The target was PurS, a subunit of bacterial phosphoribosylformylglycinamidine synthase.

Target sequence: MQSNKMDKYSVKVFVSFKPGINDPQAITIAATIYNLGFENISNFSTGKLFHFSIQASSITEAKKTASEICEKLLANPVIENYEVEVN

Starting minibinder: SKIEDFFEEVLDELVEGLEEAYEANPENPKEELYQIFNIYSEKLWGELLENIDKHTVEDIKLALEYQEKLEEALIEFKAKVLAQ

Folding the sequences together gives this model.
């Protein structure tokens, strides 16, 4: 029974552009991929991956904290989505 | 190299622009920080795209490293806003 125990949770955050958002980096890299001979590639996009640990009383609290960090700092809510994985 | 000097100049200009935006409105600069970041990210990648046949894969790999530096700078200024 864990009532007052804090555990260390490993977090991965994936941030990506919302559909329809212009991504100049992706456009340039996709053009490079085409010039290298990979001509059947489509819908190329980029994103960000963040790794960190959270001390929390439960996986639910760790997820809540991670989501709050995304909302406040890691993602631009106008143009980006985020996904959180906690282990 | 000339392309690396260009990338470094873009990064320097970004940092200067972010600092100016923060100093101009330290309580709520977030939208301007994003707009400035987008300008310089587009400047970096636009140069490569405009001259795509003249740049090597190594130039693209270096641009990826500088893109990470641009993003790190933006995060640092966003964190300064939140710390107030």
């Amino acid at each position: 029974m864990q009532s007052n125990k804090m555990d260390k949770y490993s977090v991965k955050v994936f941030v990506s552009f919302k559909p329809g958002i212009n991504d100049p980096q992706a456009i340039t890299i996709a053009a490079t991929i085409y010039n290298l001979g990979f001509e059947n590639i489509s819908n190329f996009s980029t994103g960000k991956l963040f790794h960190f640990s959270i001390q929390a009383s439960s996986i639910t609290e760790a997820k809540k904290t991670a989501s709050e960090i995304c909302e406040k700092l890691l993602a631009n809510p106008v143009i980006e989505n985020y996904e959180v994985e906690v282990n | 190299s000339k392309i690396e000097d260009f990338f470094e100049e873009v990064l320097d200009e970004l940092v200067e622009g972010l600092e100016e935006a923060y100093e101009a409105n330290p309580e709520n600069p977030k939208e301007e920080l994003y707009q400035i970041f987008n300008i310089y990210s587009e400047k970096l990648w636009g140069e490569l795209l405009e001259n795509i046949d003249k740049h090597t894969v190594e130039d693209i790999k270096l641009a990826l490293e500088y893109q990470e530096k641009l993003e790190e700078a933006l995060i640092e200024f966003k964190a300064k806003v939140l710390a107030q």

All structures and binding outcomes here were predicted from models of the binder and target together, not measured.

Round 1 made L49V/D53N in the binder, shortening a leucine in helix 2 and neutralizing an aspartate in the following loop. The starting design could not be placed reliably on the target, so neither old residue had known partners. The double mutant ranked lower. It could not be placed either, which left no contacts to explain the difference, and the start remained the current lead.

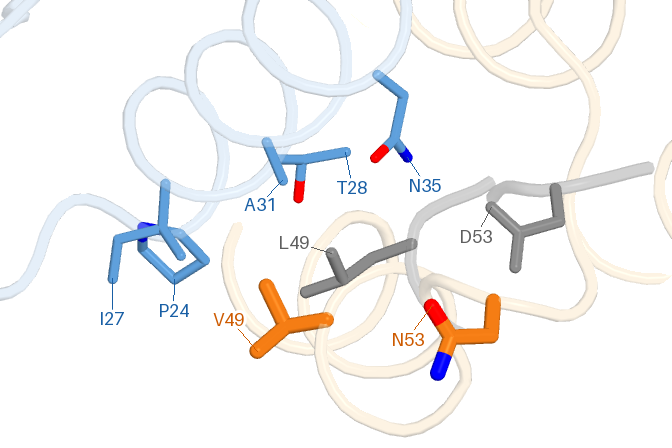
L49V/D53N near target P24, I27, T28, A31 and N35, with old side chains in gray, new ones in orange and target residues in blue. Throughout, dashed lines are the polar contacts of just the one model drawn; the discussion ignores those that don't recur across predictions.

Round 2 tried Y34D, exchanging a large aromatic in helix 2, also without assignable contacts, for a small acid. The ranking was essentially unchanged. The model still found no convincing way to dock the binder, and the mutation was dropped.

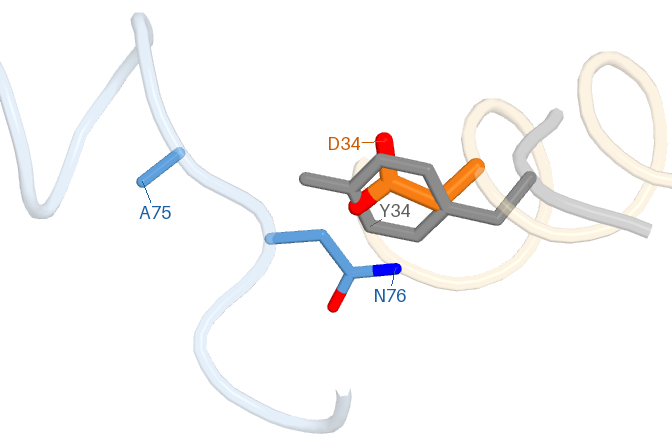
Y34D beside target A75 and N76.

Round 3 tested L48F on the same undocked helix, replacing a leucine with a bulkier, stiffer ring. This variant underperformed the start in silico. Its position on the target stayed uncertain, so the loss had no visible structural cause.

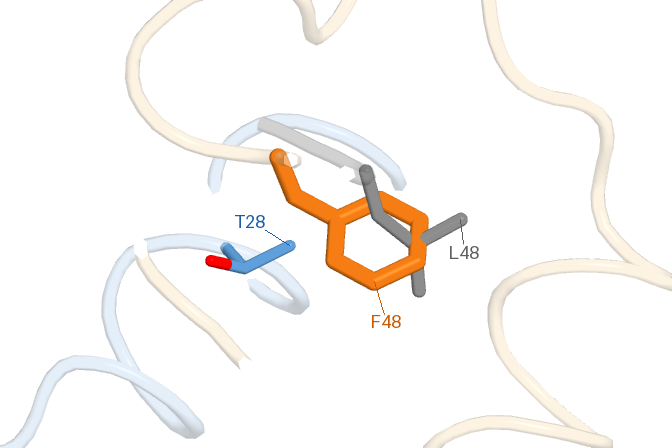
L48F with target T28.

Round 4 moved to helix 3 with E71S/L82N, putting small polar side chains in place of an acid and a leucine whose partners were unknown. By the model, the result was less likely to bind. No dependable complex emerged, and neither mutation could be blamed individually.

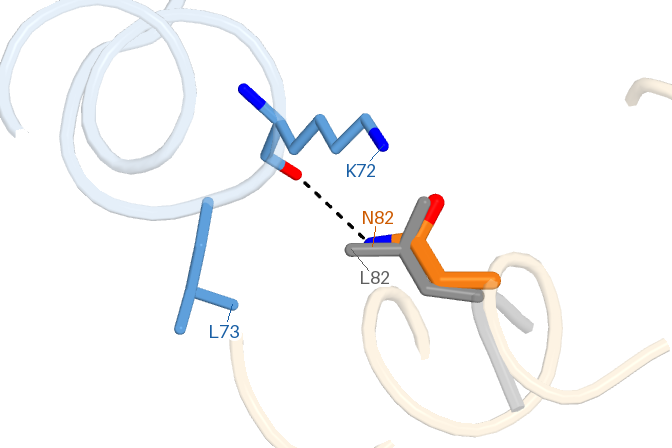
L82N near target K72 and L73.

Round 5 made Y34N in the still unplaced starting design, this time substituting a neutral amide for the tyrosine. It was a predicted gain and became the current lead. The binder now had a credible position, with its N34 resting against N76 in a target loop. Asparagine is about the size of aspartate, which had not helped, but it is uncharged and can donate as well as accept hydrogen bonds. That combination probably suited the loop better than an acid or a large ring.

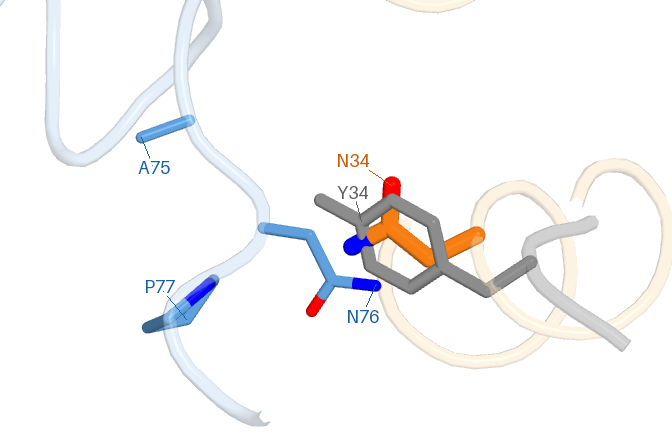
Y34N next to target A75, N76 and P77.

Round 6 introduced V57L/L82F, enlarging two hydrophobic residues in helix 3. Binder V57 had sat against target L36, and binder L82 against target K72 and L73. The pair ranked below the current lead, and the docking became unreliable again. One or both sites may have lacked room for the extra bulk.

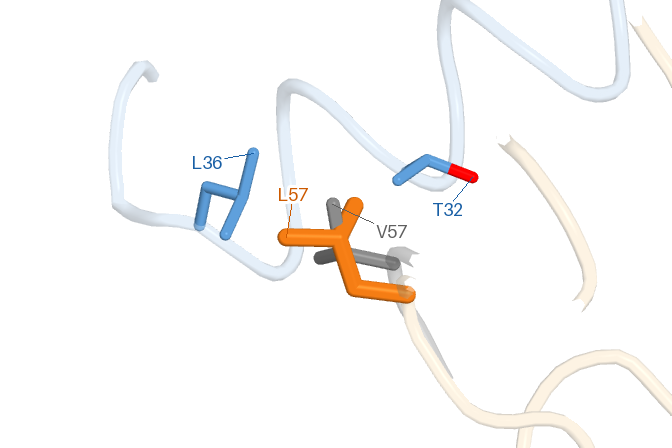
V57L with target T32 and L36.

Round 7 tried E71D, shortening a binder glutamate that lay against K48 on a target strand. The model saw no real difference, so glutamate stayed. The aspartate only grazed the lysine. Keeping the negative charge may have been enough, or the contact may have contributed little at this stage.

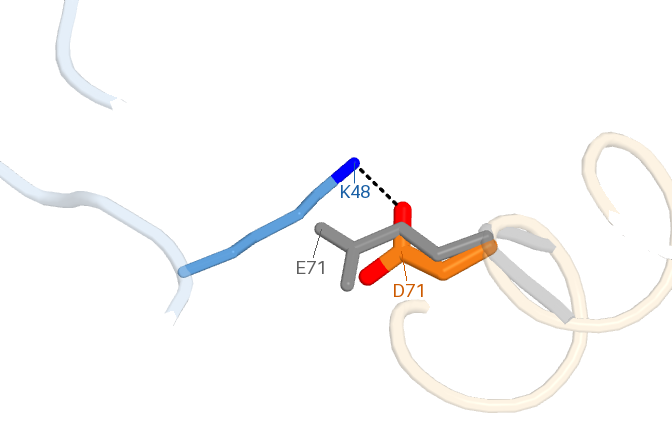
E71D opposite target K48.

Round 8 tested N34T, changing the binder asparagine that leaned on target N76. This was a predicted loss, and the complex was no longer well defined. Threonine is also small, polar and neutral, so those properties alone seemed insufficient. Given the tyrosine and aspartate results, the amide's particular shape and hydrogen-bonding ability probably mattered.

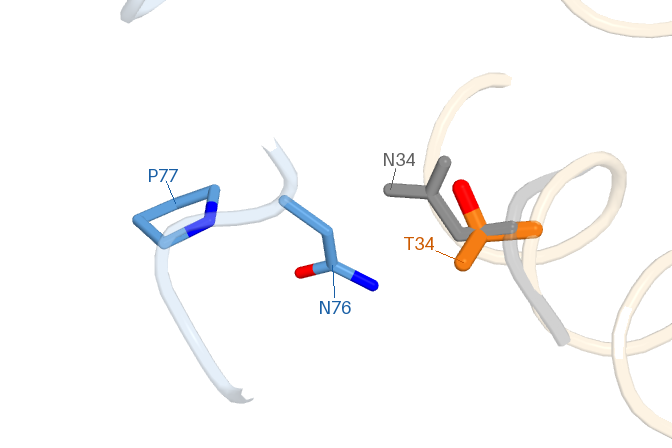
N34T beside target N76 and P77.

Round 9 combined L64A/A79K in helix 3. Binder L64 had only brushed target Q25 and I29, and binder A79 had been just as marginal against target L73. The variant ranked about level with the current lead and was not kept. The new alanine still skimmed target Q25 and the lysine skimmed target L73, suggesting that neither position was doing much for the interface.

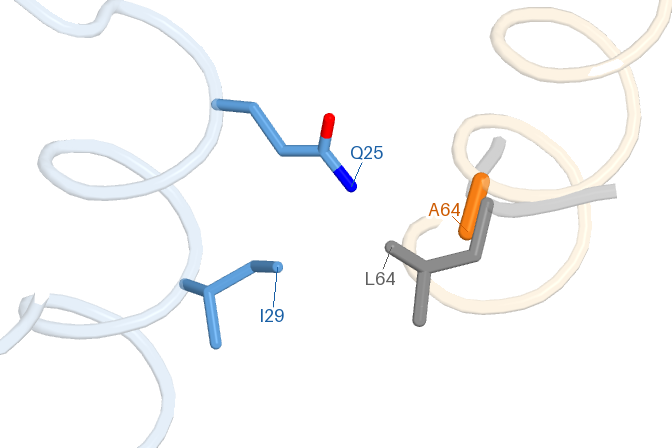
L64A near target Q25 and I29.

Round 10 made L33A/F37D, replacing two large hydrophobic residues in helix 2 that had no consistent contact with the target. The design outperformed the current lead by a wide margin in silico and took its place. Binder A33 remained out of contact, but D37 hydrogen-bonded to target N76 and packed against target I79. Nearby, binder N34 gained a backbone hydrogen bond with target N76, while binder N38 bonded to the backbone of target N22 and met target P24. Binder K30 and K78 lost their bonds to the target backbone. A short acceptor for the target N76 amide was the likeliest source of the gain, although F37D was never tested without L33A.

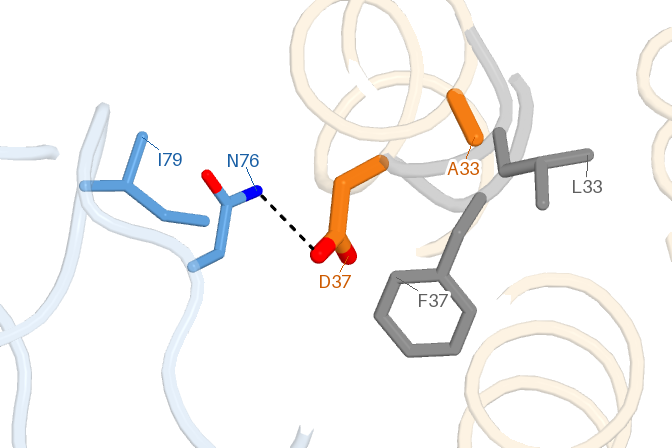
L33A/F37D with target N76 and I79.

Round 11 tried Q67L/I75V in helix 3. Binder Q67 had rested on target Q25, and binder I75 on the hydrophobic pair of target F50 and L73. The variant was much less likely to bind, by the model, and could no longer be docked with any certainty. Valine may have left the hydrophobic patch underfilled, or leucine may have been a poor neighbor for the target glutamine. The round could not separate these explanations.

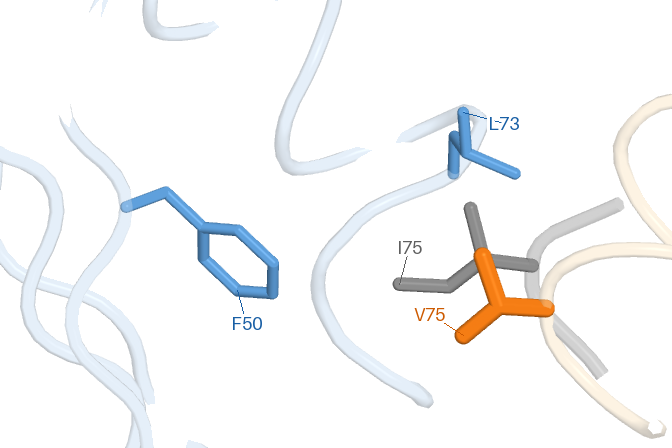
I75V against target F50 and L73.

Round 12 tested D37K/Q67H, changing the binder aspartate that engaged target N76 and I79 along with the glutamine beside target Q25. It ranked lower. Binder K37 found no lasting partner, and the neighboring N34 and N38 lost their hydrogen bonds to the target. Helix 3 actually gained interactions, including a hydrogen bond from H67 to target Q25 and a salt bridge from E71 to target K48. Those apparently could not make up for disrupting the polar network on helix 2.

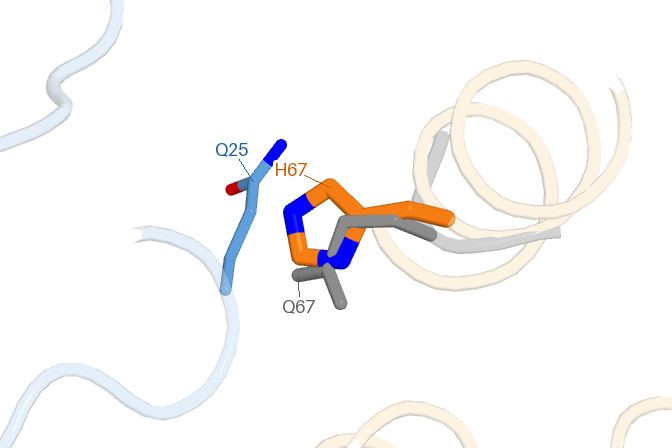
Q67H beside target Q25.

Round 13 introduced A63G/L64M in helix 3, where A63 had no regular target contact and L64 lightly touched target Q25 and I29. A predicted gain made this the current lead. Binder G63 stayed out of the interface, while M64 settled onto target I29, perhaps because a long, flexible side chain could reach where leucine and alanine could not. The contacts explained the gain only partly, since binder N38, W45 and I52 lost packing against target P24, I29 and A31, respectively. The glycine's contribution was unknown.

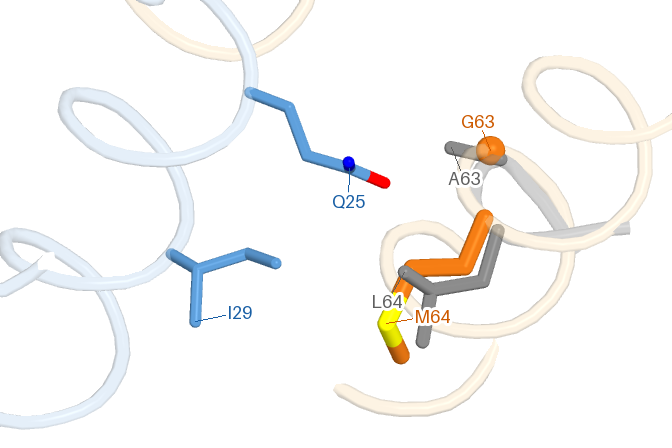
A63G/L64M near target Q25 and I29.

Round 14 made S41N, enlarging a helix 2 serine that just reached target P24. The ranking fell sharply. The asparagine touched the proline no more than serine had, while binder N34 and D37 lost their hydrogen bonds to target N76, and D37 came away from target I79. The larger side chain may have shifted the helix enough to break contacts one and two turns away.

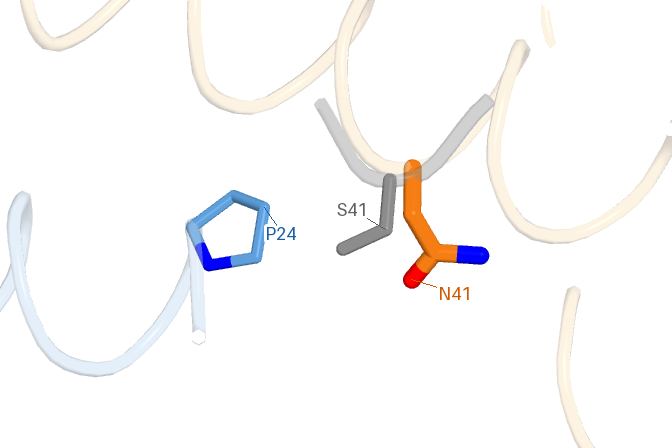
S41N next to target P24.

Round 15 tried I75G/K78L. Binder I75 had covered target F50 and L73, whereas binder K78 had made only glancing contact with target L73 and N76. This was a large predicted loss, with no trustworthy complex left to inspect. Glycine removed the hydrophobic side chain entirely and tends to destabilize helices. As in round 11, trimming position 75 accompanied a steep drop, but a second mutation again shared the suspicion.

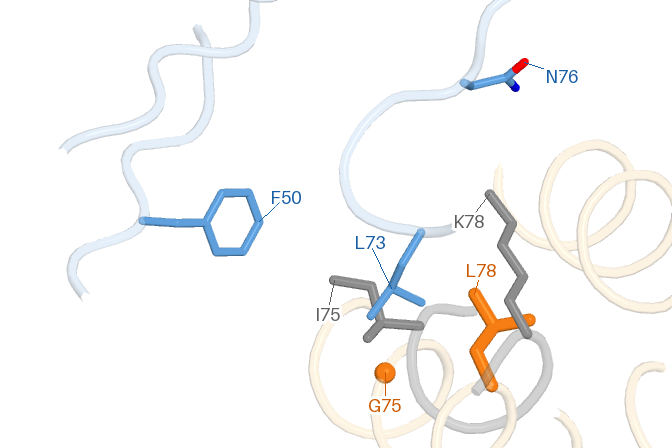
I75G/K78L with target F50, L73 and N76.

Round 16 tested N38I/L74Y. Binder N38 had hydrogen-bonded to the backbone of target N22 and lain against target I79, while binder L74 had no stable partner on the target. The variant outperformed the current lead in silico and was carried forward. Binder I38 traded the hydrogen bond for packing on target V78 and I79, a natural match for an aliphatic side chain, and Y74 reached target N76. Binder N34 also met target P77, E71 formed a salt bridge with target K48, and K78 bonded to the backbone of target L73, though some packing elsewhere was lost. Enclosing the target loop from both helices plausibly accounted for the gain.

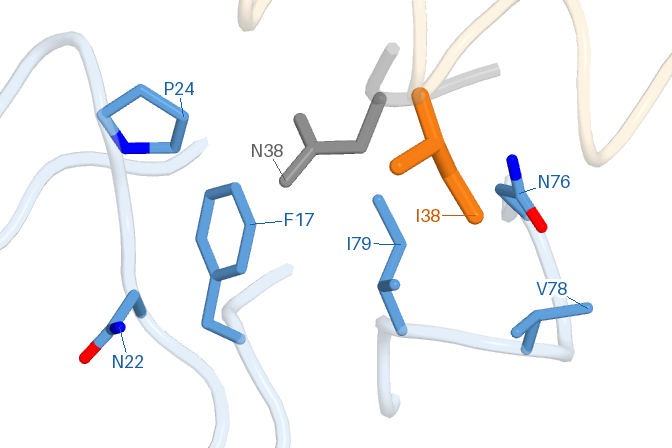
N38I/L74Y among target F17, N22, P24, N76, V78 and I79.

Round 17 combined Y74L/K78L. The binder tyrosine had rested on target N76, and the lysine had packed on target L73 while hydrogen-bonding to the backbone of target L73 and A75. By the model, binding became far less likely. Binder L74 lost touch with the target, and L78 kept the packing but had no amine to offer the backbone carbonyls. The binder's E71 salt bridge and its N34 contact with target P77 also disappeared. Binder K30 picked up a bond to the backbone of target A75, apparently too little to compensate.

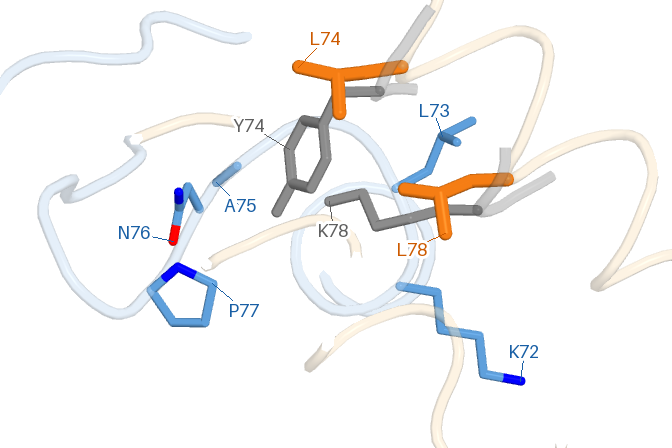
Y74L/K78L beside target K72, L73, A75, N76 and P77.

Round 18 made Y74S alone, swapping the binder ring on target N76 for a small side chain that still carried a hydroxyl. It ranked far lower. Serine made no sustained contact, and the binder lost the D37 bond to target N76, the N34 packing on target P77 and the E71 salt bridge, while its L82 gained packing on target L73. This isolated the importance of the tyrosine in the current lead. Since neither leucine nor serine held a contact here, the ring's reach and flat surface probably steadied the surrounding interactions.

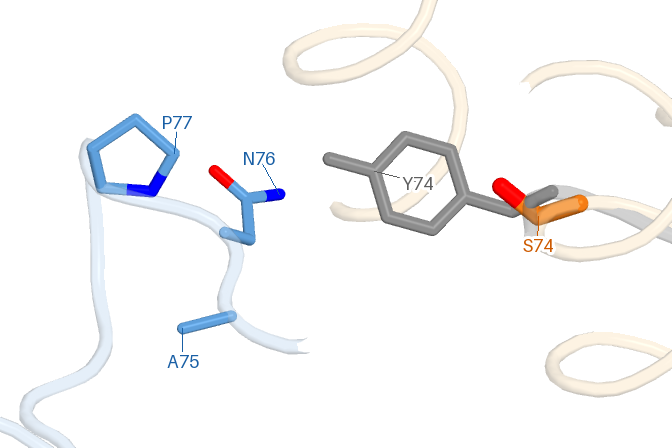
Y74S near target A75, N76 and P77.

The best design overall was the one from round 16, carrying L33A/Y34N/F37D/N38I/A63G/L64M/L74Y. It ranked far above the start and had a confidently modeled interface.

Final sequence: SKIEDFFEEVLDELVEGLEEAYEANPENPKEEANQIDIIYSEKLWGELLENIDKHTVEDIKLGMEYQEKLEEAYIEFKAKVLAQ

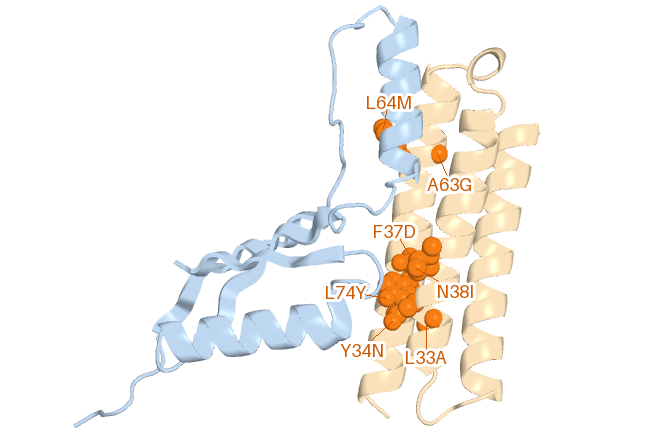
The final complex, with the target in pale blue, the binder in pale orange and the side chains that differ from the start as orange spheres.

The predictions favored, above all, a binder that surrounded the target loop from A75 to I79. Target N76 was met by a neutral amide at binder position 34, a short acid at 37 and an aromatic ring at 74. An aliphatic residue at binder 38 covered target V78 and I79, and a lysine at 78 bonded to the backbone of target L73 and A75. Alongside these, binder I75 packed on target F50 and L73, binder L82 on target K72, and an acid at binder 71 paired with target K48, despite lying near the like charge of target E80.

The rest of the modeled interface followed the target helix from P24 to L36. Binder W45, L49, V57, I60 and M64 supplied hydrophobic packing, with binder Q67 against target Q25 and binder D53 hydrogen-bonded to target N35. None of these was tested by a single mutation.

The clearest things to avoid, according to the model, were tyrosine, aspartate or threonine at binder position 34, enlarging S41 to asparagine, and shrinking Y74 to serine. Paired mutations also argued, less directly, against a positive charge at binder 37, a smaller side chain at 75 and leucine in place of the lysine at 78.